Client: A tyrosine on one strand of my target, a sporulation protein from Eubacteriales, lies against my nanobody's CDR3. Both chains are numbered sequentially.

Target: MKKKKWKKPRPRQESLRECLARAAEELELSASTVLDIPELECSPREVLLERHHGVLEYTDERIRVAARDVTVEIRGMDLRLGAMSQGALHIRGQVAAVEFIRS

Starting nanobody: QVQLVESGGGLVQAGGSLRLSCAASGSLSSVLWIGWYRQAPGKQRELVAAINKDGELYYADSVKGRFTISRDNAKNTVYLQMNSLKPGDTAVYYCNLLDDPRGRQKLYWGQGTQVTVSS

Backbone model:
């Protein structure tokens, strides 16, 4: 848990390298968390979706989940909510497709 | 199968309070998820507060400390207590729930209630 500081470059050579390293590290470490970007892990049998903003549609063949700037659509057969907690959804079933629909 | 009716909306001055109710036509005992959402004109519907079957709570950052979700299983009703209201809370508020009475999960939506906060 480090490297949250952003510094402006001053000496051209050293500051630029330090700035690029911090920017890359901050972008990699904090990109999804800071921007509230949804994260998805999936397989043909399950989808774990983090940073969701609630469920909008739910059938055993199609589930639509709100997230920041997108709707996540999961299509398949026998889809079921396995778990739902703060910010996380676990969907099980025969997953055929996952689509990000920009809003 | 399940019908949801929201009530308790209205016009309130900034700093005021309202309590929304979402009355279900059936038991909440098999409900896995209950959420309150809001939609302001020109904006996407957003989750405001939720409670799952295990009692875990969720609140959007914009309402933490001001809004409280609760449920009364005896009355099959879910509440959203909204305190310290701001003009930015103006929206149509909806409840939904995910029910699983016999392993067949289904999502139900209410038709919404208007909340207007005047400055």
């Amino acid at each position: 848990m480090k490297k949250k500081k952003w510094k402006k470059p001053r000496p051209r050579q050293e500051s630029l390298r330090e700035c690029l390293a911090r920017a890359a590290e901050e972008l990699e470490l904090s990109a999804s968390t800071v921007l509230d970007i949804p994260e998805l892990e999936c397989s043909p049998r399950e989808v774990l979706l983090e940073r969701h903003h609630g469920v909008l549609e739910y059938t055993d063949e199609r589930i639509r989940v709100a997230a920041r700037d997108v709707t996540v659509e999961i299509r398949g057969m026998d889809l079921r909510l396995g778990a739902m907690s703060q910010g996380a959804l676990h969907i099980r079933g025969q997953v055929a497709a996952v689509e990000f629909i920009r809003s | 199968q399940v019908q949801l009716v929201e009530s308790g909306g209205g016009l309130v001055q900034a700093g005021g309070s309202l309590r929304l109710s979402c009355a279900a036509s059936g038991s909440l005992s098999s409900v896995l998820w209950i959420g309150w959402y809001r939609q302001a004109p020109g904006k996407q519907r957003e989750l405001v507060a939720a409670i799952n079957k295990d009692g875990e709570l969720y609140y959007a950052d914009s309402v933490k400390g001001r809004f409280t979700i609760s449920r009364d299983n005896a009355k099959n009703t879910v509440y959203l207590q909204m305190n310290s209201l701001k003009p930015g809370d103006t929206a149509v508020y909806y409840c939904n729930l995910l029910d699983d009475p016999r392993g067949r999960q289904k999502l139900y939506w209410g038709q919404g209630t208007q909340v207007t906060v005047s400055s």

Consultant: That is the target's Tyr58. Every structure and binding effect here is computed, not measured. We compare each mutant with the parent, the best design so far.

Client: The binder's Leu57, in CDR2, grazes target Gln86, and the backbone of Gly103, in CDR3, hydrogen-bonds to target Arg80. Do p.Leu57Phe and p.Gly103Leu together disrupt association?

Consultant: Yes, predicted association is disrupted. No reliable pose emerges, and either added bulk could be responsible.

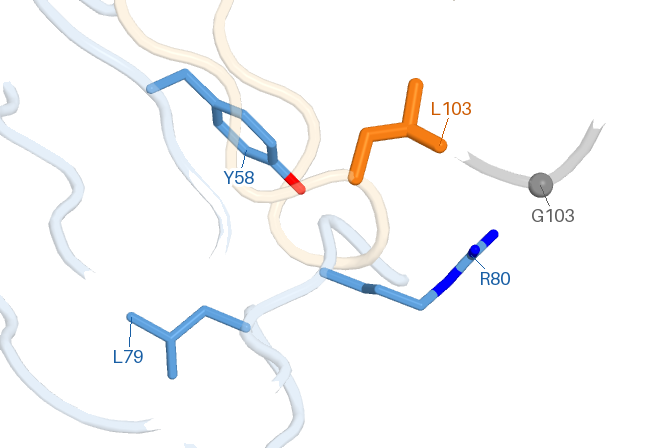
The p.Gly103Leu swap near target Tyr58, Leu79 and Arg80, with the old side chain gray, the new one orange and target residues blue. Only one of the repeated predictions is pictured each time, with dashes for its possible hydrogen bonds; a bond that most other predictions lack is treated as absent in the text.

Client: Binder Glu56, in CDR2, brushes target Ser85 and Gln86. Gln105, in CDR3, packs against target Tyr58, Arg80 and Leu81, hydrogen-bonding to Tyr58 and the Leu81 backbone. Evaluate p.Glu56Lys with p.Gln105Tyr.

Consultant: A worse binder, as modelled, with no dependable pose. A ring may not fit where glutamine did, but the charge reversal could also matter.

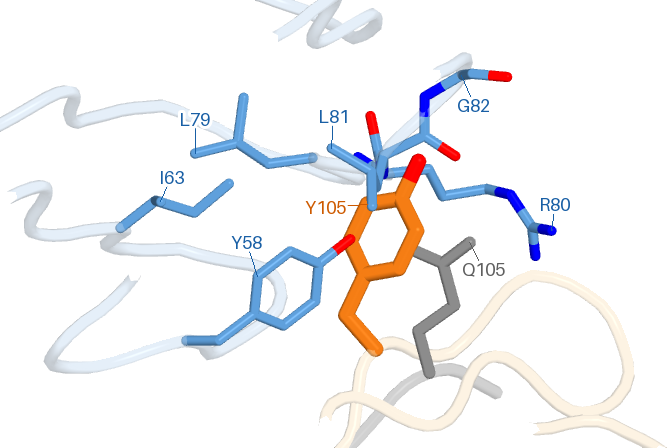
The p.Gln105Tyr swap, overlaid near target Tyr58, Arg80 and Leu81.

Client: Tell me what p.Gln105Ile alone, at that same hydrogen-bonding position, does to affinity.

Consultant: It lowers predicted affinity, and the pose is uncertain. Branched, nonpolar isoleucine cannot make those side-chain hydrogen bonds, which probably matters.

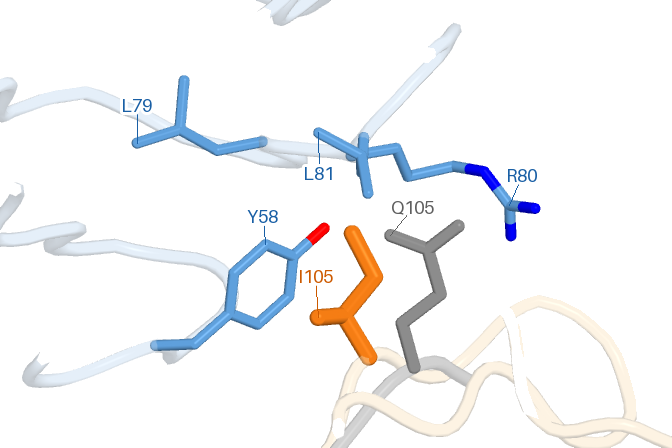
The p.Gln105Ile swap, overlaid near target Tyr58, Arg80 and Leu81.

Client: Will the target be bound less tightly after p.Glu56Leu, at the binder's light contact with Ser85 and Gln86?

Consultant: No, about equally tightly in the prediction, so the parent stays. Leucine just skims Ser85, while binder Gln44 gains a hydrogen bond to target Thr71. The charge at 56 seems dispensable.

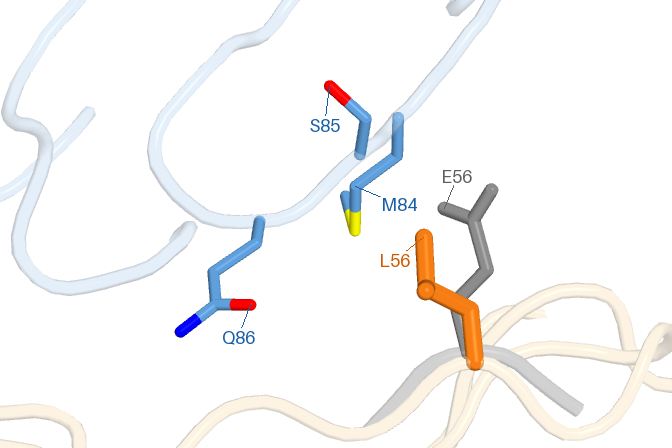
The p.Glu56Leu swap near target Met84, Ser85 and Gln86.

Client: The binder's own Tyr58, in CDR2, rests on target Gln86, and its Asp100, in CDR3, forms a salt bridge with target Arg80. Do p.Tyr58Trp and p.Asp100Tyr disrupt association?

Consultant: Yes, computed association is disrupted, leaving no trustworthy pose. Either the larger ring or removing the acid might explain it.

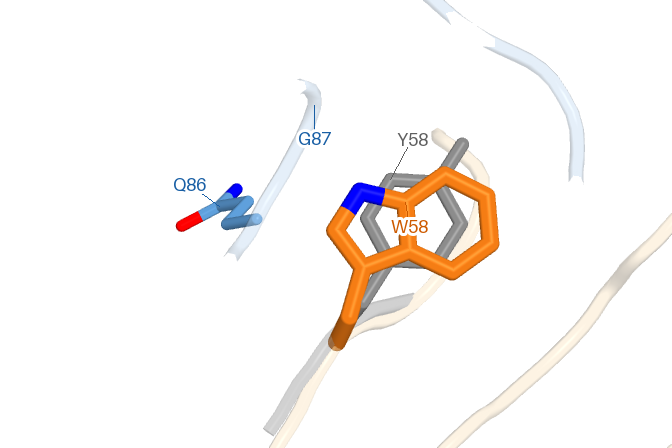
The p.Tyr58Trp swap, overlaid near target Gln86 and Gly87.

Client: Evaluate p.Tyr58Lys, replacing only that binder ring on Gln86.

Consultant: A far better predicted binder, and the new parent. Lysine packs against target His53 as well as Gln86. A slender, flexible side chain may suit these polar loops better than a ring.

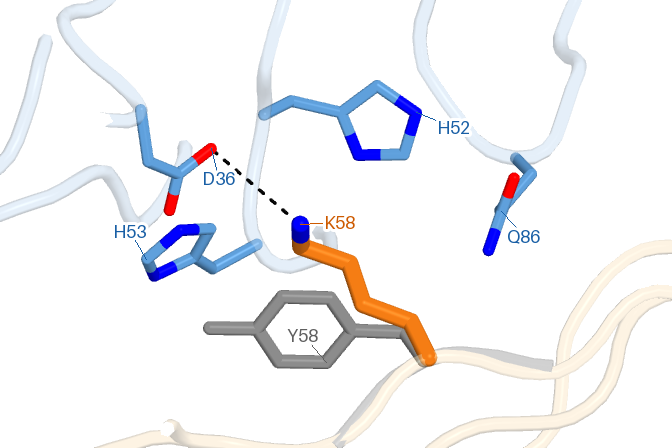
The p.Tyr58Lys swap near target His52, His53 and Gln86.

Client: Binder Leu57 now makes a backbone hydrogen bond to target Gln86, and Leu107, in CDR3, lies along target Val55 through Tyr58. Tell me what p.Leu57Met with p.Leu107Val does to affinity.

Consultant: It lowers expected affinity sharply, with no credible pose. Valine may be too short to cover that strand, though methionine could share the blame.

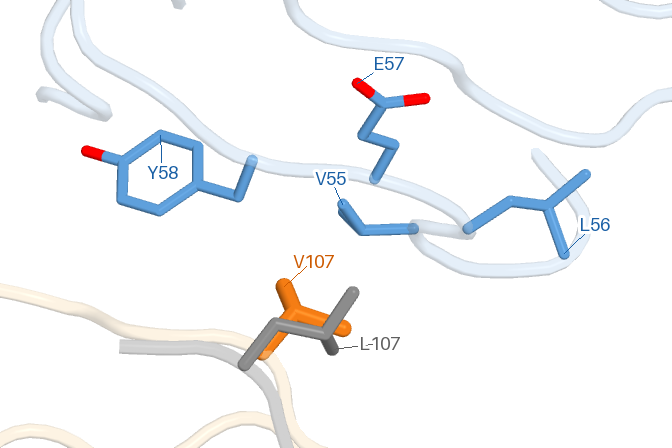
The p.Leu107Val swap, overlaid near target Val55, Leu56, Glu57 and Tyr58.

Client: Binder Trp33, in CDR1, sits against target His52, His53, Gly54 and Met84. Will binding be less tight after p.Trp33Gln?

Consultant: Yes, it is predicted to be much less tight, and no pose is convincing. Polar glutamine is probably a poor substitute for an aromatic face against Met84.

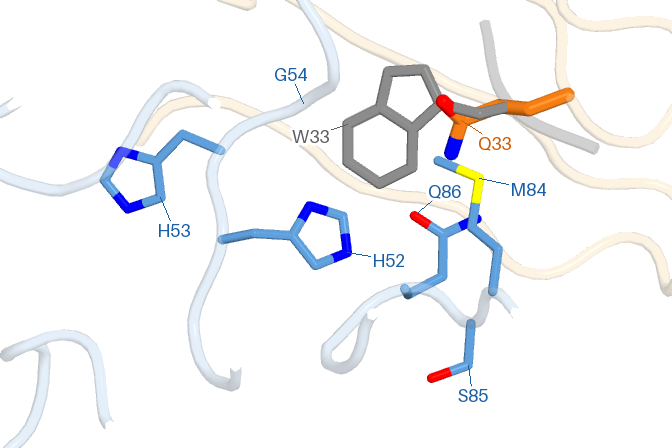
The p.Trp33Gln swap near target His52, His53, Gly54 and Met84.

Client: Binder Leu57 and Gly103 use their backbones to bond with target Gln86 and Arg80, respectively. Do p.Leu57Val and p.Gly103Thr disrupt association?

Consultant: Yes, severely in the model, which settles on no pose. Both residues branch close to the backbone, and either might distort its loop.

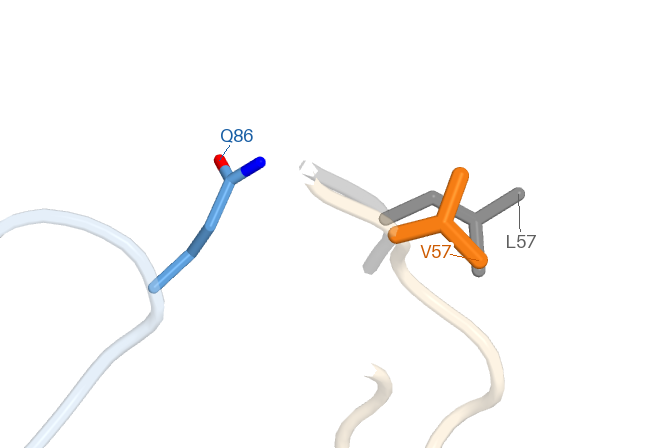
The p.Leu57Val swap, overlaid near target Gln86.

Client: Binder Leu98, in CDR3, leans on target Tyr58. Evaluate p.Leu98Tyr with p.Gly103Leu, at the glycine bonded to Arg80.

Consultant: A far worse predicted binder, without a reliable pose. Crowding is plausible. Every mutant replacing Gly103 has fared worse, but always alongside another swap.

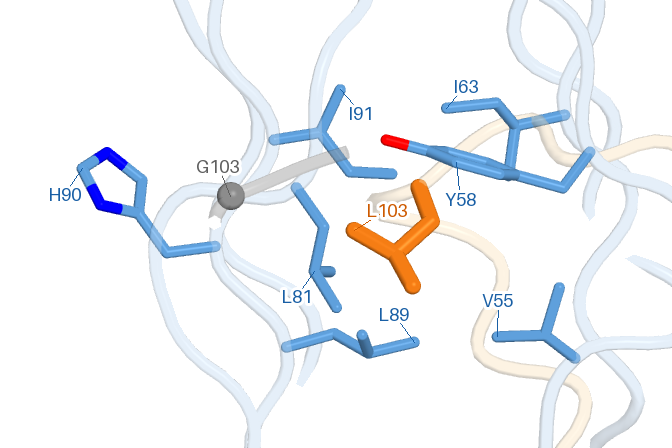
The p.Gly103Leu swap, overlaid near target Val55, Tyr58 and Leu81.

Client: Binder Trp33 covers target His52 through Gly54 and Met84, while Pro101, in CDR3, makes no lasting contact. Tell me what p.Trp33Phe with p.Pro101Ser does to affinity.

Consultant: It raises predicted affinity, and both swaps enter the parent. Phenylalanine keeps Met84 and trades the other contacts for target Val55 and Leu81, a hydrophobic patch that plausibly suits a smaller, wholly nonpolar ring. Ser101 also stays clear of the target, though it might alter the loop.

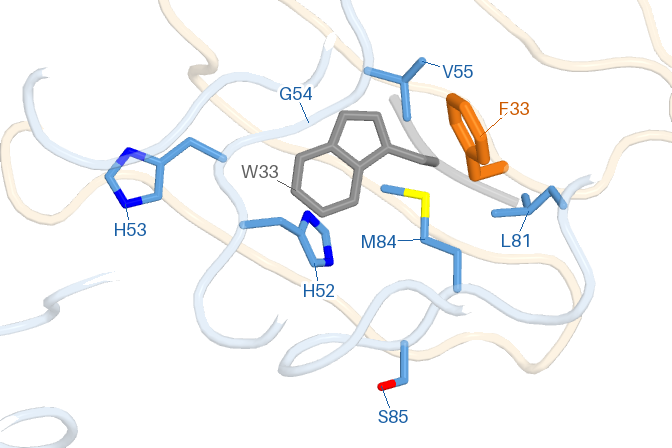
The p.Trp33Phe swap near target Val55, Leu81 and Met84.

Client: In this parent, binder Lys58 packs against target His52 and Gln86 and hydrogen-bonds to their backbones. Gln105 still holds target Tyr58, Arg80 and Leu81. Will binding be less tight after p.Lys58Thr with p.Gln105Glu?

Consultant: No, it is modelled as tighter, and this pair carries forward. Thr58 keeps only the bond to the Gln86 backbone. Glu105 retains glutamine's contacts and may benefit from Arg80's positive charge, but the swaps' contributions cannot be separated here. In the binder's framework, Tyr37 gains packing on target Val55, and Leu47 gains packing on Gly54 and a backbone bond with His53. Binder Gln44, Glu56 and Gly103 lose contacts with target Ser103, Gln86 and Arg80, respectively.

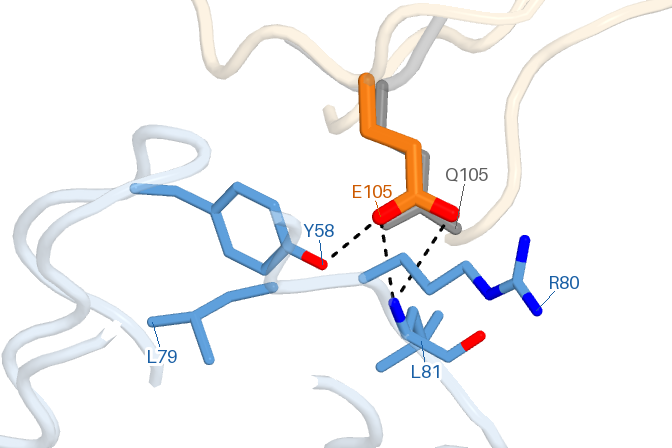
The p.Gln105Glu swap near target Tyr58, Arg80 and Leu81.

Client: Binder Phe33 nestles against target Val55, Leu81 and Met84. Does p.Phe33Trp disrupt association?

Consultant: Yes, predicted association suffers greatly. Tryptophan keeps Met84 but leaves Val55 and Leu81 for His52 and Gly54. Despite some gains elsewhere, binder Tyr37 loses its packing on Val55, Leu98 its packing on Leu81, and Leu47 its backbone bond with His53. This isolates phenylalanine's advantage, which probably comes from a closer fit.

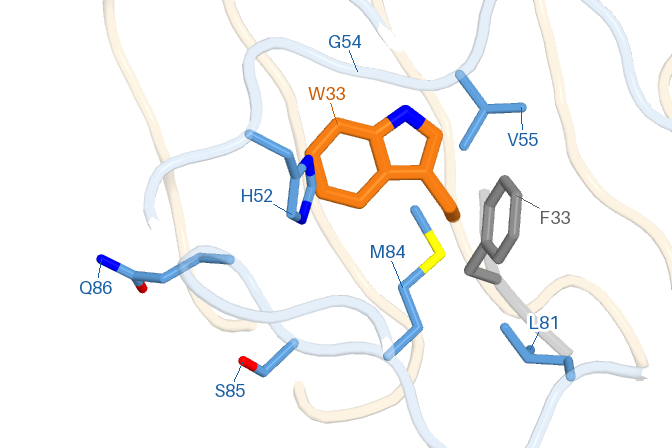
The p.Phe33Trp swap near target His52, Gly54, Val55, Leu81 and Met84.

Client: Binder Thr58 hydrogen-bonds to the backbone of target Gln86. Evaluate p.Thr58Glu.

Consultant: A far worse binder by prediction, with an unresolved pose. Lysine and threonine can both donate a hydrogen bond to a backbone carbonyl, while charged glutamate cannot and may be repelled.

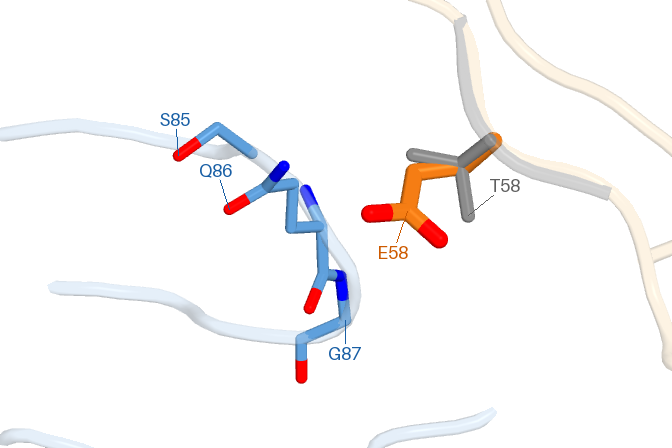
The p.Thr58Glu swap, overlaid near target Ser85, Gln86 and Gly87.

Client: Tell me what p.Phe33Trp and p.Thr58Glu do together, at the contacts with the hydrophobic patch and Gln86.

Consultant: They lower computed affinity steeply and leave no believable pose. Neither appears to rescue the other.

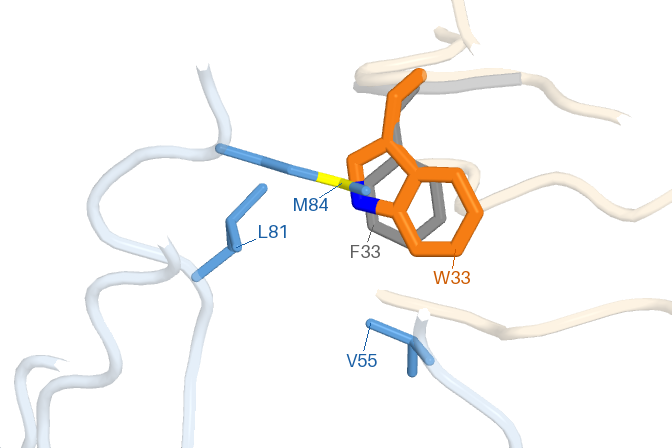
The p.Phe33Trp swap, overlaid near target Val55, Leu81 and Met84.

Client: Binder Ser101 has no persistent contact, and Glu105 engages target Tyr58, Arg80 and Leu81. Will binding be less tight after p.Ser101Tyr with p.Glu105Gln?

Consultant: Yes, less tight as predicted. Tyr101 finds no stable partner, Gln105 keeps the same contacts, and binder Gly103 regains its bond to Arg80, so the contacts do not explain the decline. Losing the negative charge might, as might a change in the loop.

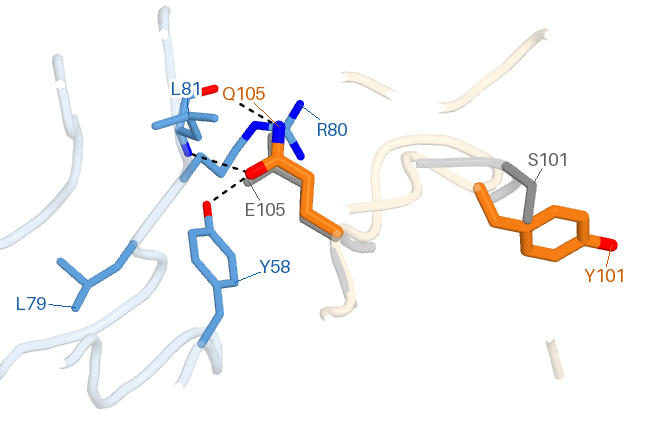
The p.Glu105Gln and p.Ser101Tyr swaps, with target Tyr58, Arg80 and Leu81.

Client: Which design is best overall?

Consultant: The parent carrying p.Trp33Phe, p.Tyr58Thr, p.Pro101Ser and p.Gln105Glu. It is predicted to bind far better than the start, with moderate confidence in its interface.

Final nanobody: QVQLVESGGGLVQAGGSLRLSCAASGSLSSVLFIGWYRQAPGKQRELVAAINKDGELTYADSVKGRFTISRDNAKNTVYLQMNSLKPGDTAVYYCNLLDDSRGREKLYWGQGTQVTVSS

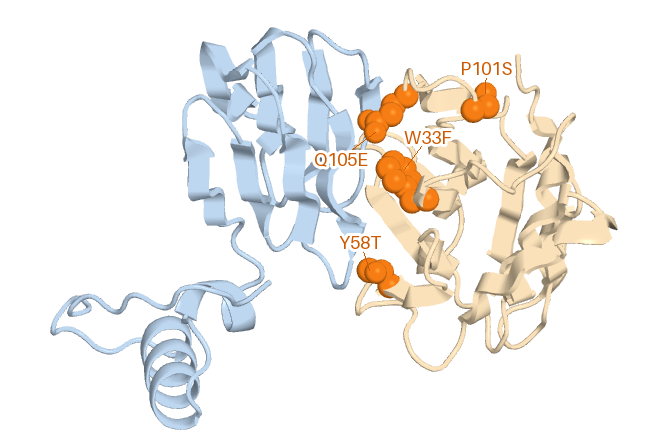
The final complex, with the target pale blue, the binder pale orange and the changed side chains as orange spheres.

Client: What does this target want from a binder?

Consultant: The predictions favor phenylalanine at binder position 33, against target Val55, Leu81 and Met84, over tryptophan or glutamine. At 58, they favor a nonaromatic hydrogen-bond donor, threonine or lysine, facing target Gln86. At 105, they favor glutamine or perhaps preferably glutamate, whose polar tip can bond to target Tyr58 and the Leu81 backbone.

Around these, the binder's Leu98 and Leu107 cover target Tyr58, while Tyr37, Leu47, Asn96 and Trp109 hold the backbone from target His53 to Leu56. The predictions argue against glutamate at 58 and isoleucine at 105. Replacing binder Leu57, Leu98, Asp100, Gly103 or Leu107 also looks risky, though that evidence comes only from paired swaps.